Side chain choices in a minibinder for a RelE/StbE toxin

A phenylalanine on one helix of the target, the RelE/StbE replicon stabilization toxin, marked the site studied here. Around it lay a nonpolar helical surface, the edge of a beta strand and a rim of charged residues.

The target sequence was: MIWIIVTKDEFERQFRDLTRKDKPLAERLAKAILKLEDNPYLGKPLSYDLSGLWSLRVGKYRIIYEINENEKKVILRAVSHRKKSY

The starting minibinder, 94 residues long, was: MNEEIAAKLVRDVAKSFGVTAEQQPSDYPGALEFHVRLKTFEDAERFVLEFKRRFKEVNKEHPNPNLLPLFMVRKDGDTEIFTVTLYFFDKSSQ

Modelled complex:
């Protein structure tokens, strides 16, 4: 069972900003995204205000994403510092 | 699988889809990034699935347990173009 990783523009910008100057972080984020590709339910659903969104912690960062079961897509919306995100 | 083999595989699969793989500037050693532009999400999905299938076959013959192959699809703004980004992170490189 294979999920397709889809990215939004905000995620692309944030991912590139974070990984361009930090190879260990790039590797950790890549590993985390590969885990979501295998099982997107590894993260946690967010609060009611952000219904339908999920979060996966990666060190002091987190990935915000959606799961579309019908189309088998994991939609990556953002990646940012955990304390600065809601 | 090394950088040369991975790049050849990307280009071979892109050619079979009638498109060109565009290699992006490398940020640091051991990182490869390619962009492949397709006309529909369905084509982008088929590209990713076919690439994963062929990647498994090649990696059996040229194993690299330190390679992190990441494939992501995005829609290019307001266009009907879908970009598959293929990242290869090799943890053994510095």
């Amino acid at each position: 069972m294979i999920w397709i990783i889809v990215t939004k523009d905000e995620f692309e910008r944030q991912f590139r900003d974070l990984t361009r100057k930090d190879k260990p972080l790039a590797e950790r984020l890549a590993k985390a995204i590969l885990k979501l590709e295998d099982n997107p339910y590894l993260g946690k659903p967010l609060s009611y205000d952000l219904s339908g969104l999920w979060s996966l912690r990666v060190g002091k960062y987190r990935i915000i994403y959606e799961i579309n079961e019908n189309e088998k897509k994991v939609i990556l919306r953002a990646v940012s510092h955990r304390k600065k995100s809601y | 699988m090394n950088e040369e083999i991975a790049a050849k595989l990307v280009r071979d699969v892109a050619k079979s889809f009638g498109v060109t793989a565009e290699q992006q500037p490398s940020d640091y050693p051991g990182a490869l990034e390619f962009h492949v532009r397709l006309k529909t999400f369905e084509d982008a999905e088929r590209f990713v699935l076919e690439f994963k299938r062929r990647f498994k076959e090649v990696n059996k013959e040229h194993p690299n347990p330190n390679l992190l192959p990441l494939f992501m699809v995005r829609k290019d703004g307001d266009t009907e173009i879908f970009t598959v980004t293929l990242y290869f992170f090799d943890k053994s490189s510095q």

The binder's second strand paired with the target's strand at Ile5 and Thr7, its second helix covered target Ile2 and Ile4, and its third strand reached that phenylalanine, Phe15. All structures and outcomes described here were computed, and none was measured in an experiment. Each variant was made by editing the current lead, the best binder up to that point, and was compared with it.

The first variant changed lysine 52 to leucine, and the predicted verdict was an impaired binder. On the binder's second helix, Lys52 had rested against target Ile2 and formed a salt bridge with target Glu37. Leucine lost the bridge and only grazed Ile2, which suggested that both the reach and the charge of lysine mattered. The starting design remained the current lead.

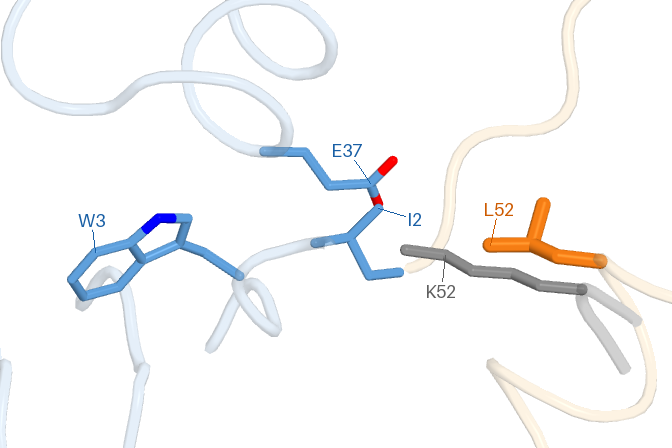
Lysine 52 to leucine is shown near target Ile2, Trp3 and Glu37, with the old side chain gray, the new one orange and the target residues blue. Each close-up shows one of several predicted models, with close polar atoms joined by dashes; only those that persist from model to model count as bonds in the text.

After tyrosine 28 to aspartate, arginine 37 to proline and arginine 74 to glutamate, predicted affinity was greatly reduced. Binder Asp28 gained a salt bridge to target Lys23, but binder Glu74 brought negative charge close to target Asp9 and Glu12. Binder position 37 had no lasting target contact, although proline there could have disturbed the first strand. Repulsion and strand distortion were both plausible causes, and the edits were discarded.

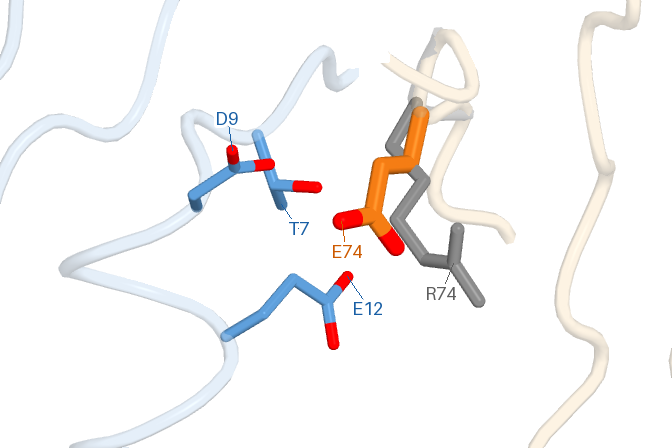
Arginine 74 to glutamate is shown with target Thr7, Asp9 and Glu12.

Changing tyrosine 87 to phenylalanine did not appreciably alter the binder's computed affinity. Without its hydroxyl, this third-strand residue lost a hydrogen bond to target Arg16, but the ring lay against both Phe15 and Arg16. The bond therefore seemed dispensable, though tyrosine was retained.

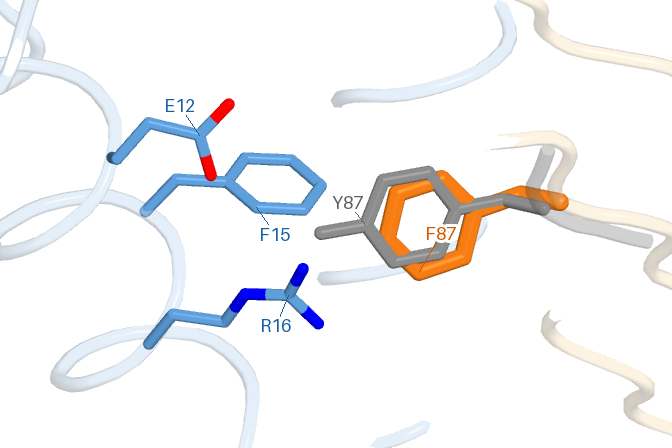
Tyrosine 87 to phenylalanine is shown with target Glu12, Phe15 and Arg16.

The next variant combined leucine 68 to phenylalanine, valine 73 to phenylalanine and arginine 74 to tyrosine, and was predicted to be a greatly impaired binder. Along the binder's second strand, Phe68 kept contact with target Lys31 and Leu34 but lost Glu27, while Phe73 preserved the backbone pairing. Binder Tyr74 met target Thr7 and Glu12 without a positive charge, and binder Asp76 now lay near target Asp9. Added bulk or poorer charge matching may have been responsible. None of the edits was kept.

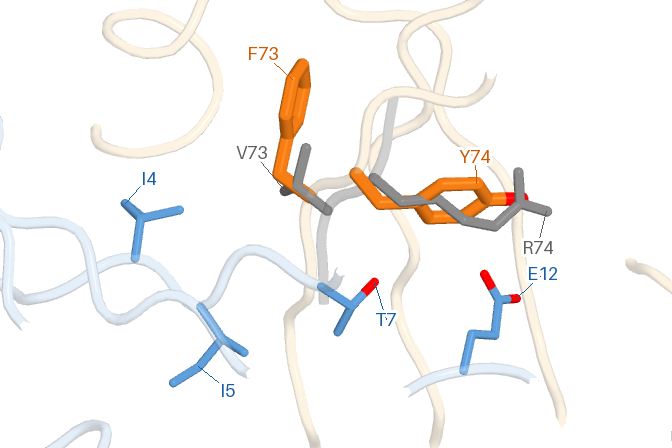
Valine 73 to phenylalanine and arginine 74 to tyrosine are shown with target Ile4, Ile5, Thr7 and Glu12.

After glutamate 45 to lysine, phenylalanine 88 to tryptophan and phenylalanine 89 to proline, modelled affinity improved. Binder position 45 still touched target Ile4, and position 88 had no persistent partner. Binder Pro89 gave up the old ring's contacts with target Ala26 and Ala30, while binder Tyr87 gained Ala30 and binder Lys91 no longer sat near the like charge of target Lys31. A rearranged loop may have helped, but no single edit could be credited. All three entered the current lead.

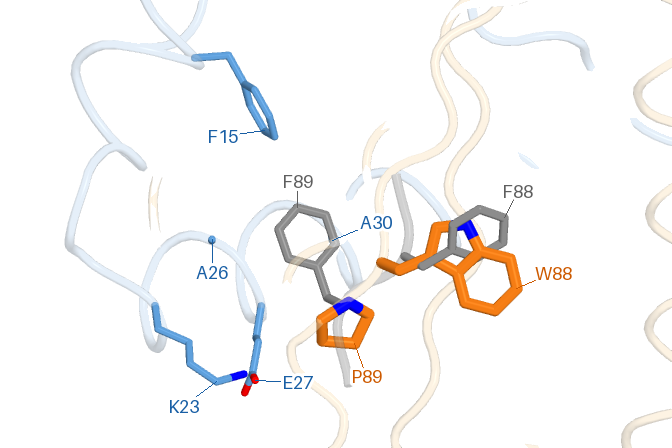
Phenylalanine 89 to proline and phenylalanine 88 to tryptophan are shown with target Phe15, Lys23, Ala26, Glu27 and Ala30.

Within the binder, phenylalanine 71 to valine increased predicted affinity. Either residue at this second-strand position only brushed target Ile5 and Glu37, so the direct contacts did not explain the gain. Valine favors beta structure and may have steadied the strand. Elsewhere, the backbone of binder Pro29 regained a hydrogen bond to target Lys23. The edit was carried forward.

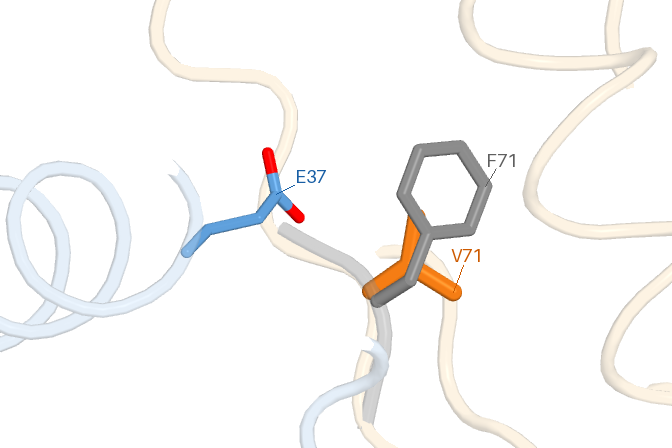
Phenylalanine 71 to valine is shown with target Glu37.

For serine 26 to valine, the computed verdict was an equivalent binder. Neither side chain engaged the target steadily from this loop. Nearby, binder Tyr28 picked up target Lys21 while binder Asp27 lost target Arg20, apparently with little net effect. Serine stayed.

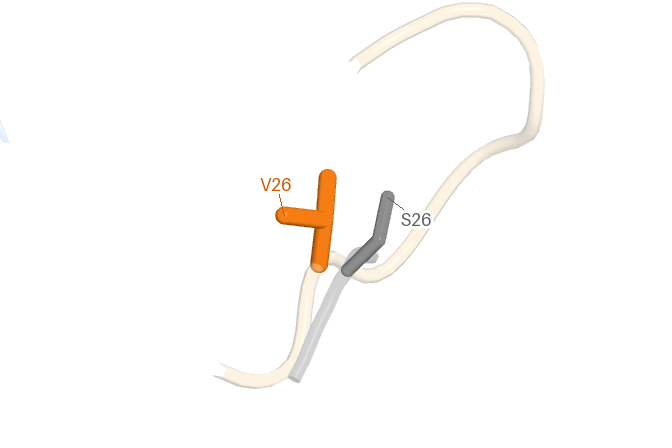
Serine 26 to valine is shown, with no target residue close enough to draw.

Expected affinity after leucine 49 to tryptophan was essentially unchanged. From the second helix, the indole covered target Ile2 and Ile4 just as leucine had. This nonpolar patch seemed to accept a larger hydrophobic group without rewarding it, and the current lead kept leucine.

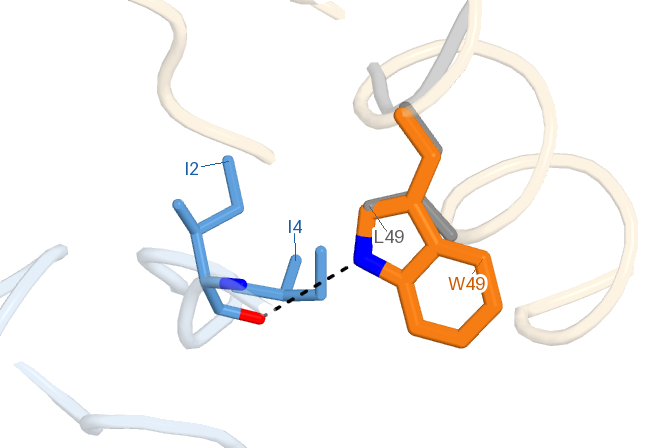
Leucine 49 to tryptophan is shown with target Ile2 and Ile4.

Changing proline 29 to glutamate left the binder's modelled affinity about the same. The backbone hydrogen bond from this loop position to target Lys23 gave way to a glancing contact, and binder Asp90 came against target Glu27. That hydrogen bond appeared to be expendable, but the edit was not adopted.

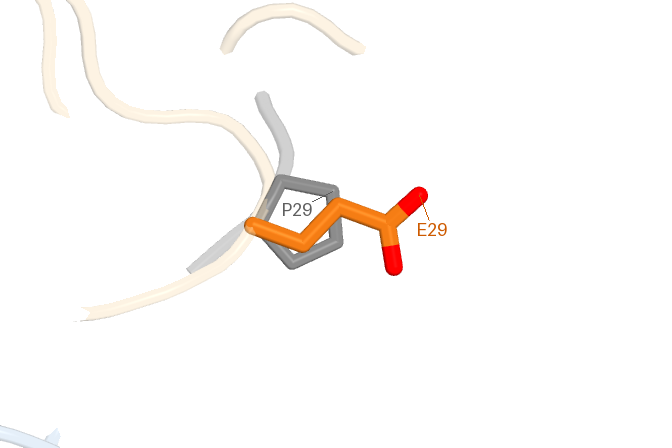
Proline 29 to glutamate is shown, with no target residue near enough to include.

The phenylalanine 41 to leucine variant was predicted to be an equivalent binder. The ring had extended from the second helix to target Ile4, Val6 and Lys73, whereas leucine only skimmed target Glu71 and Lys73. A new hydrogen bond from binder Lys45 to the backbone of target Glu71 may have offset the lost packing. Phenylalanine was retained.

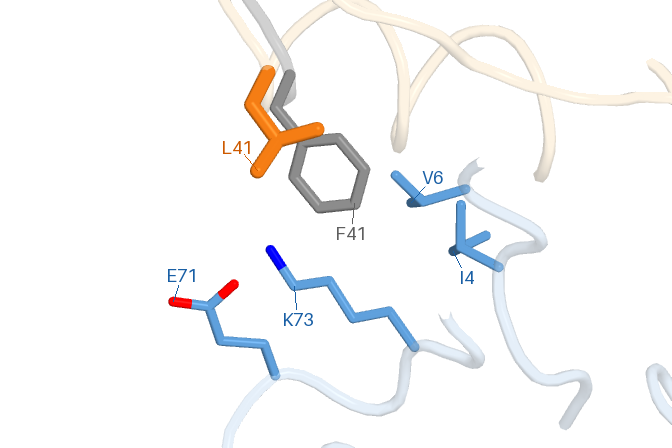
Phenylalanine 41 to leucine is shown with target Ile4, Val6, Glu71 and Lys73.

After leucine 49 to histidine, proline 69 to lysine and arginine 74 to threonine, computed affinity was reduced. Binder His49 kept target Ile2 but lost Ile4, and binder position 69 remained marginal to target Leu34. Binder Thr74 formed hydrogen bonds to target Thr7 and Glu12. Those bonds may not have made up for the missing positive charge and thinner nonpolar cover, although the effects could not be separated. The set was dropped.

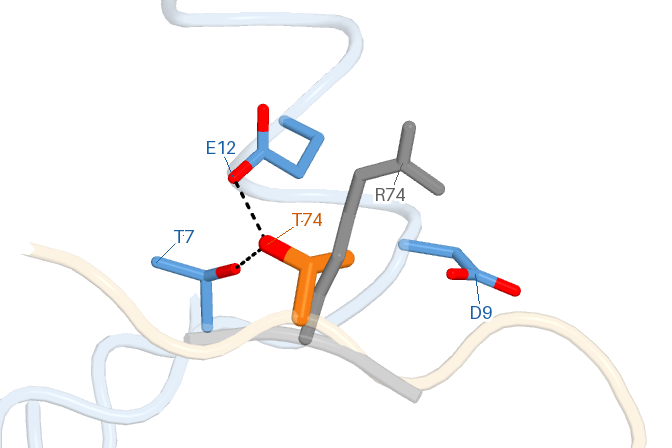
Arginine 74 to threonine is shown with target Thr7, Asp9 and Glu12.

Changing phenylalanine 82 to valine increased the binder's predicted affinity. This third-strand position made no sustained target contact before or after, but binder Leu70 now reached target Phe15. The benefit was presumably indirect, perhaps because a smaller, strand-favoring residue let the sheet settle differently. This variant became the current lead.

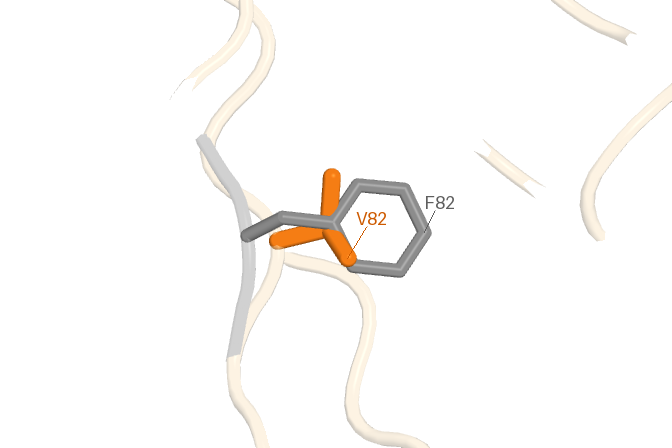
Phenylalanine 82 to valine is shown, with no target residue within drawing range.

For methionine 72 to valine, the modelled verdict was an equivalent binder. Methionine had stretched from the second strand to target Ile5, Thr7, Phe11 and Phe15. Valine retained only Ile5 and Thr7, and binder Leu70 also lost Phe15. Reaching the aromatic rings from position 72 thus seemed optional. Methionine stayed in place.

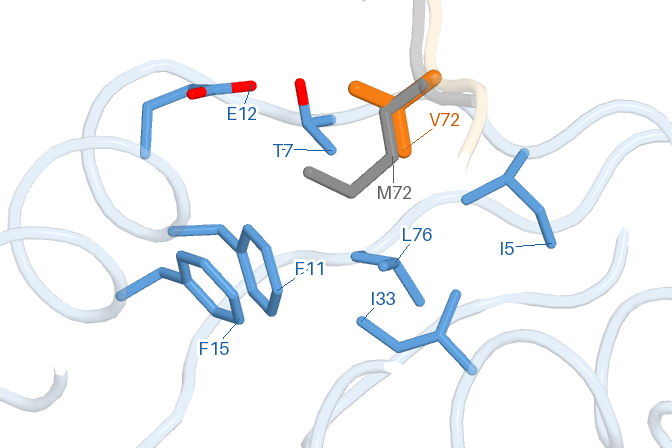
Methionine 72 to valine is shown with target residues including Ile5, Thr7, Phe11 and Phe15.

Predicted affinity after aspartate 27 to tyrosine was about the same. Both loop residues leaned against target Arg20, suggesting that this contact did not require a negative charge. The edit was not carried forward.

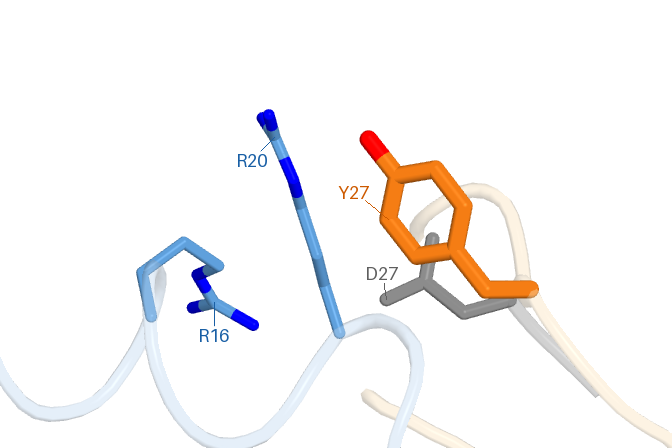
Aspartate 27 to tyrosine is shown with target Arg16 and Arg20.

Within the binder, methionine 72 to leucine made little difference to computed affinity. Like valine, leucine held target Ile5 and Thr7 while losing Phe11 and Phe15. A nonpolar side chain against the target's strand again appeared sufficient, and the current lead stood.

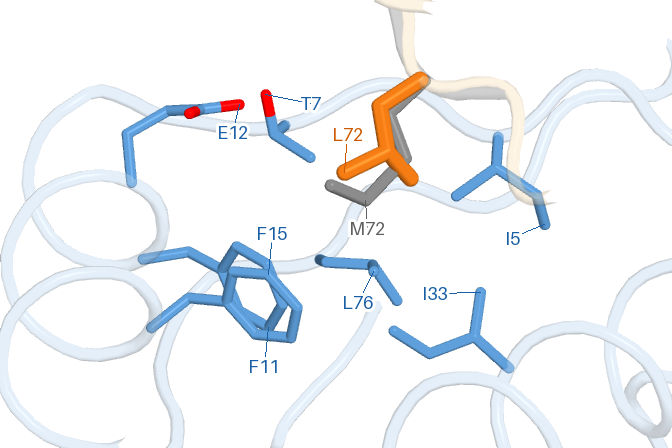
Methionine 72 to leucine is shown with target residues including Ile5, Thr7, Phe11 and Phe15.

The valine 73 to serine variant was predicted to bind about as well as the current lead. Serine preserved the hydrogen bonds to target Ile5 and Thr7. These joined backbone to backbone, which probably explained why a small polar side chain was tolerated. Valine was kept.

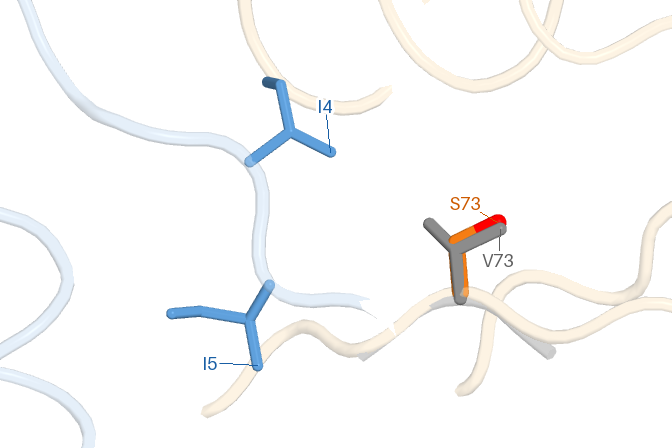
Valine 73 to serine is shown with target Ile4 and Ile5.

After tyrosine 28 to tryptophan, lysine 52 to asparagine and methionine 72 to histidine, expected affinity was reduced. Binder Trp28 spread to target Ala26 but lost tyrosine's hydrogen bond to the backbone of target Thr19. Binder His72 traded contact with target Phe11 and Phe15 for hydrogen bonds to Thr7 and Glu12. Binder Asn52 lost the salt bridge to target Glu37, as leucine had earlier, making it a likely but unproven contributor. These edits were set aside.

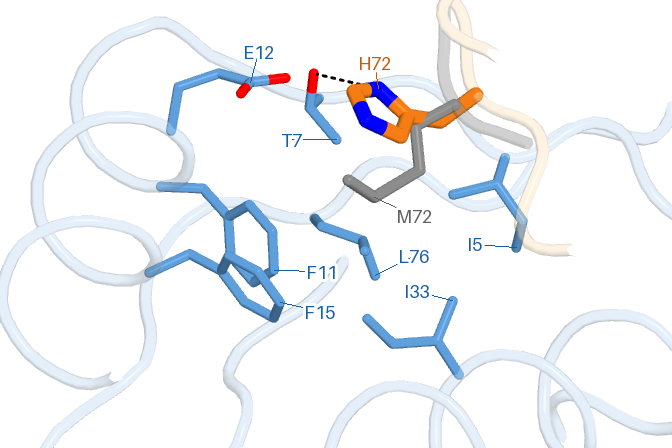
Methionine 72 to histidine is shown with target residues including Thr7, Phe11, Glu12 and Phe15.

The best design overall carried glutamate 45 to lysine, phenylalanine 71 to valine, phenylalanine 82 to valine, phenylalanine 88 to tryptophan and phenylalanine 89 to proline. It was predicted to bind far better than the start, and its interface was modelled with confidence.

Its sequence was: MNEEIAAKLVRDVAKSFGVTAEQQPSDYPGALEFHVRLKTFEDAKRFVLEFKRRFKEVNKEHPNPNLLPLVMVRKDGDTEIVTVTLYWPDKSSQ

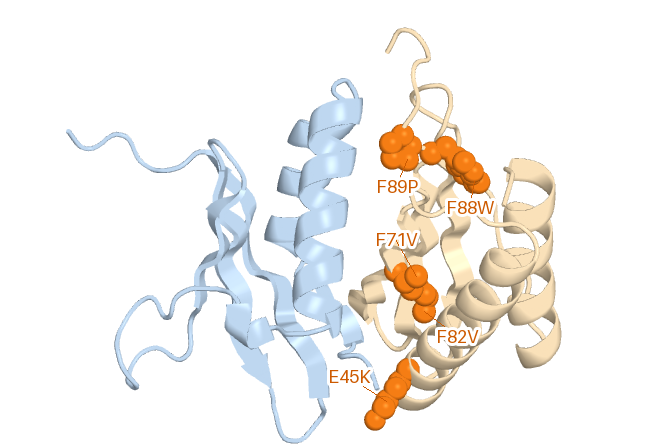
The whole final complex is shown with the target pale blue, the binder pale orange and the side chains that differ from the start as orange spheres.

Taken together, the predictions favored a binder that paired its backbone at position 73 with target Ile5 and Thr7 and surrounded that pairing with nonpolar side chains. Binder Leu68 and Leu70 covered the target's helices, while binder Phe41, Val48 and Leu49 gathered around target Ile4. Methionine, leucine and valine served comparably at binder position 72, as did leucine and tryptophan at 49. Valine was preferred to phenylalanine at binder positions 71 and 82, despite little or no direct contact. Binder Lys45, Trp88 and Pro89 were favored as a group, and in the final model the Trp88 backbone bonded to target Lys23 while binder Tyr87 lay over target Ala26, Glu27 and Ala30.

At the rim, binder Glu33 paired with target Arg16 but was never varied, and single edits at binder loop positions 26, 27 and 29 mattered little. The predictions favored long, positive side chains facing the target's acids: lysine at binder position 52 for Glu37 and, less certainly, arginine at 74 for Glu12, which was only ever replaced alongside other edits. They argued against giving up the Lys52 salt bridge and, on the evidence of combined edits alone, against an acid near target Asp9 and Glu12, a proline within the binder's first strand or several added aromatic rings along its second.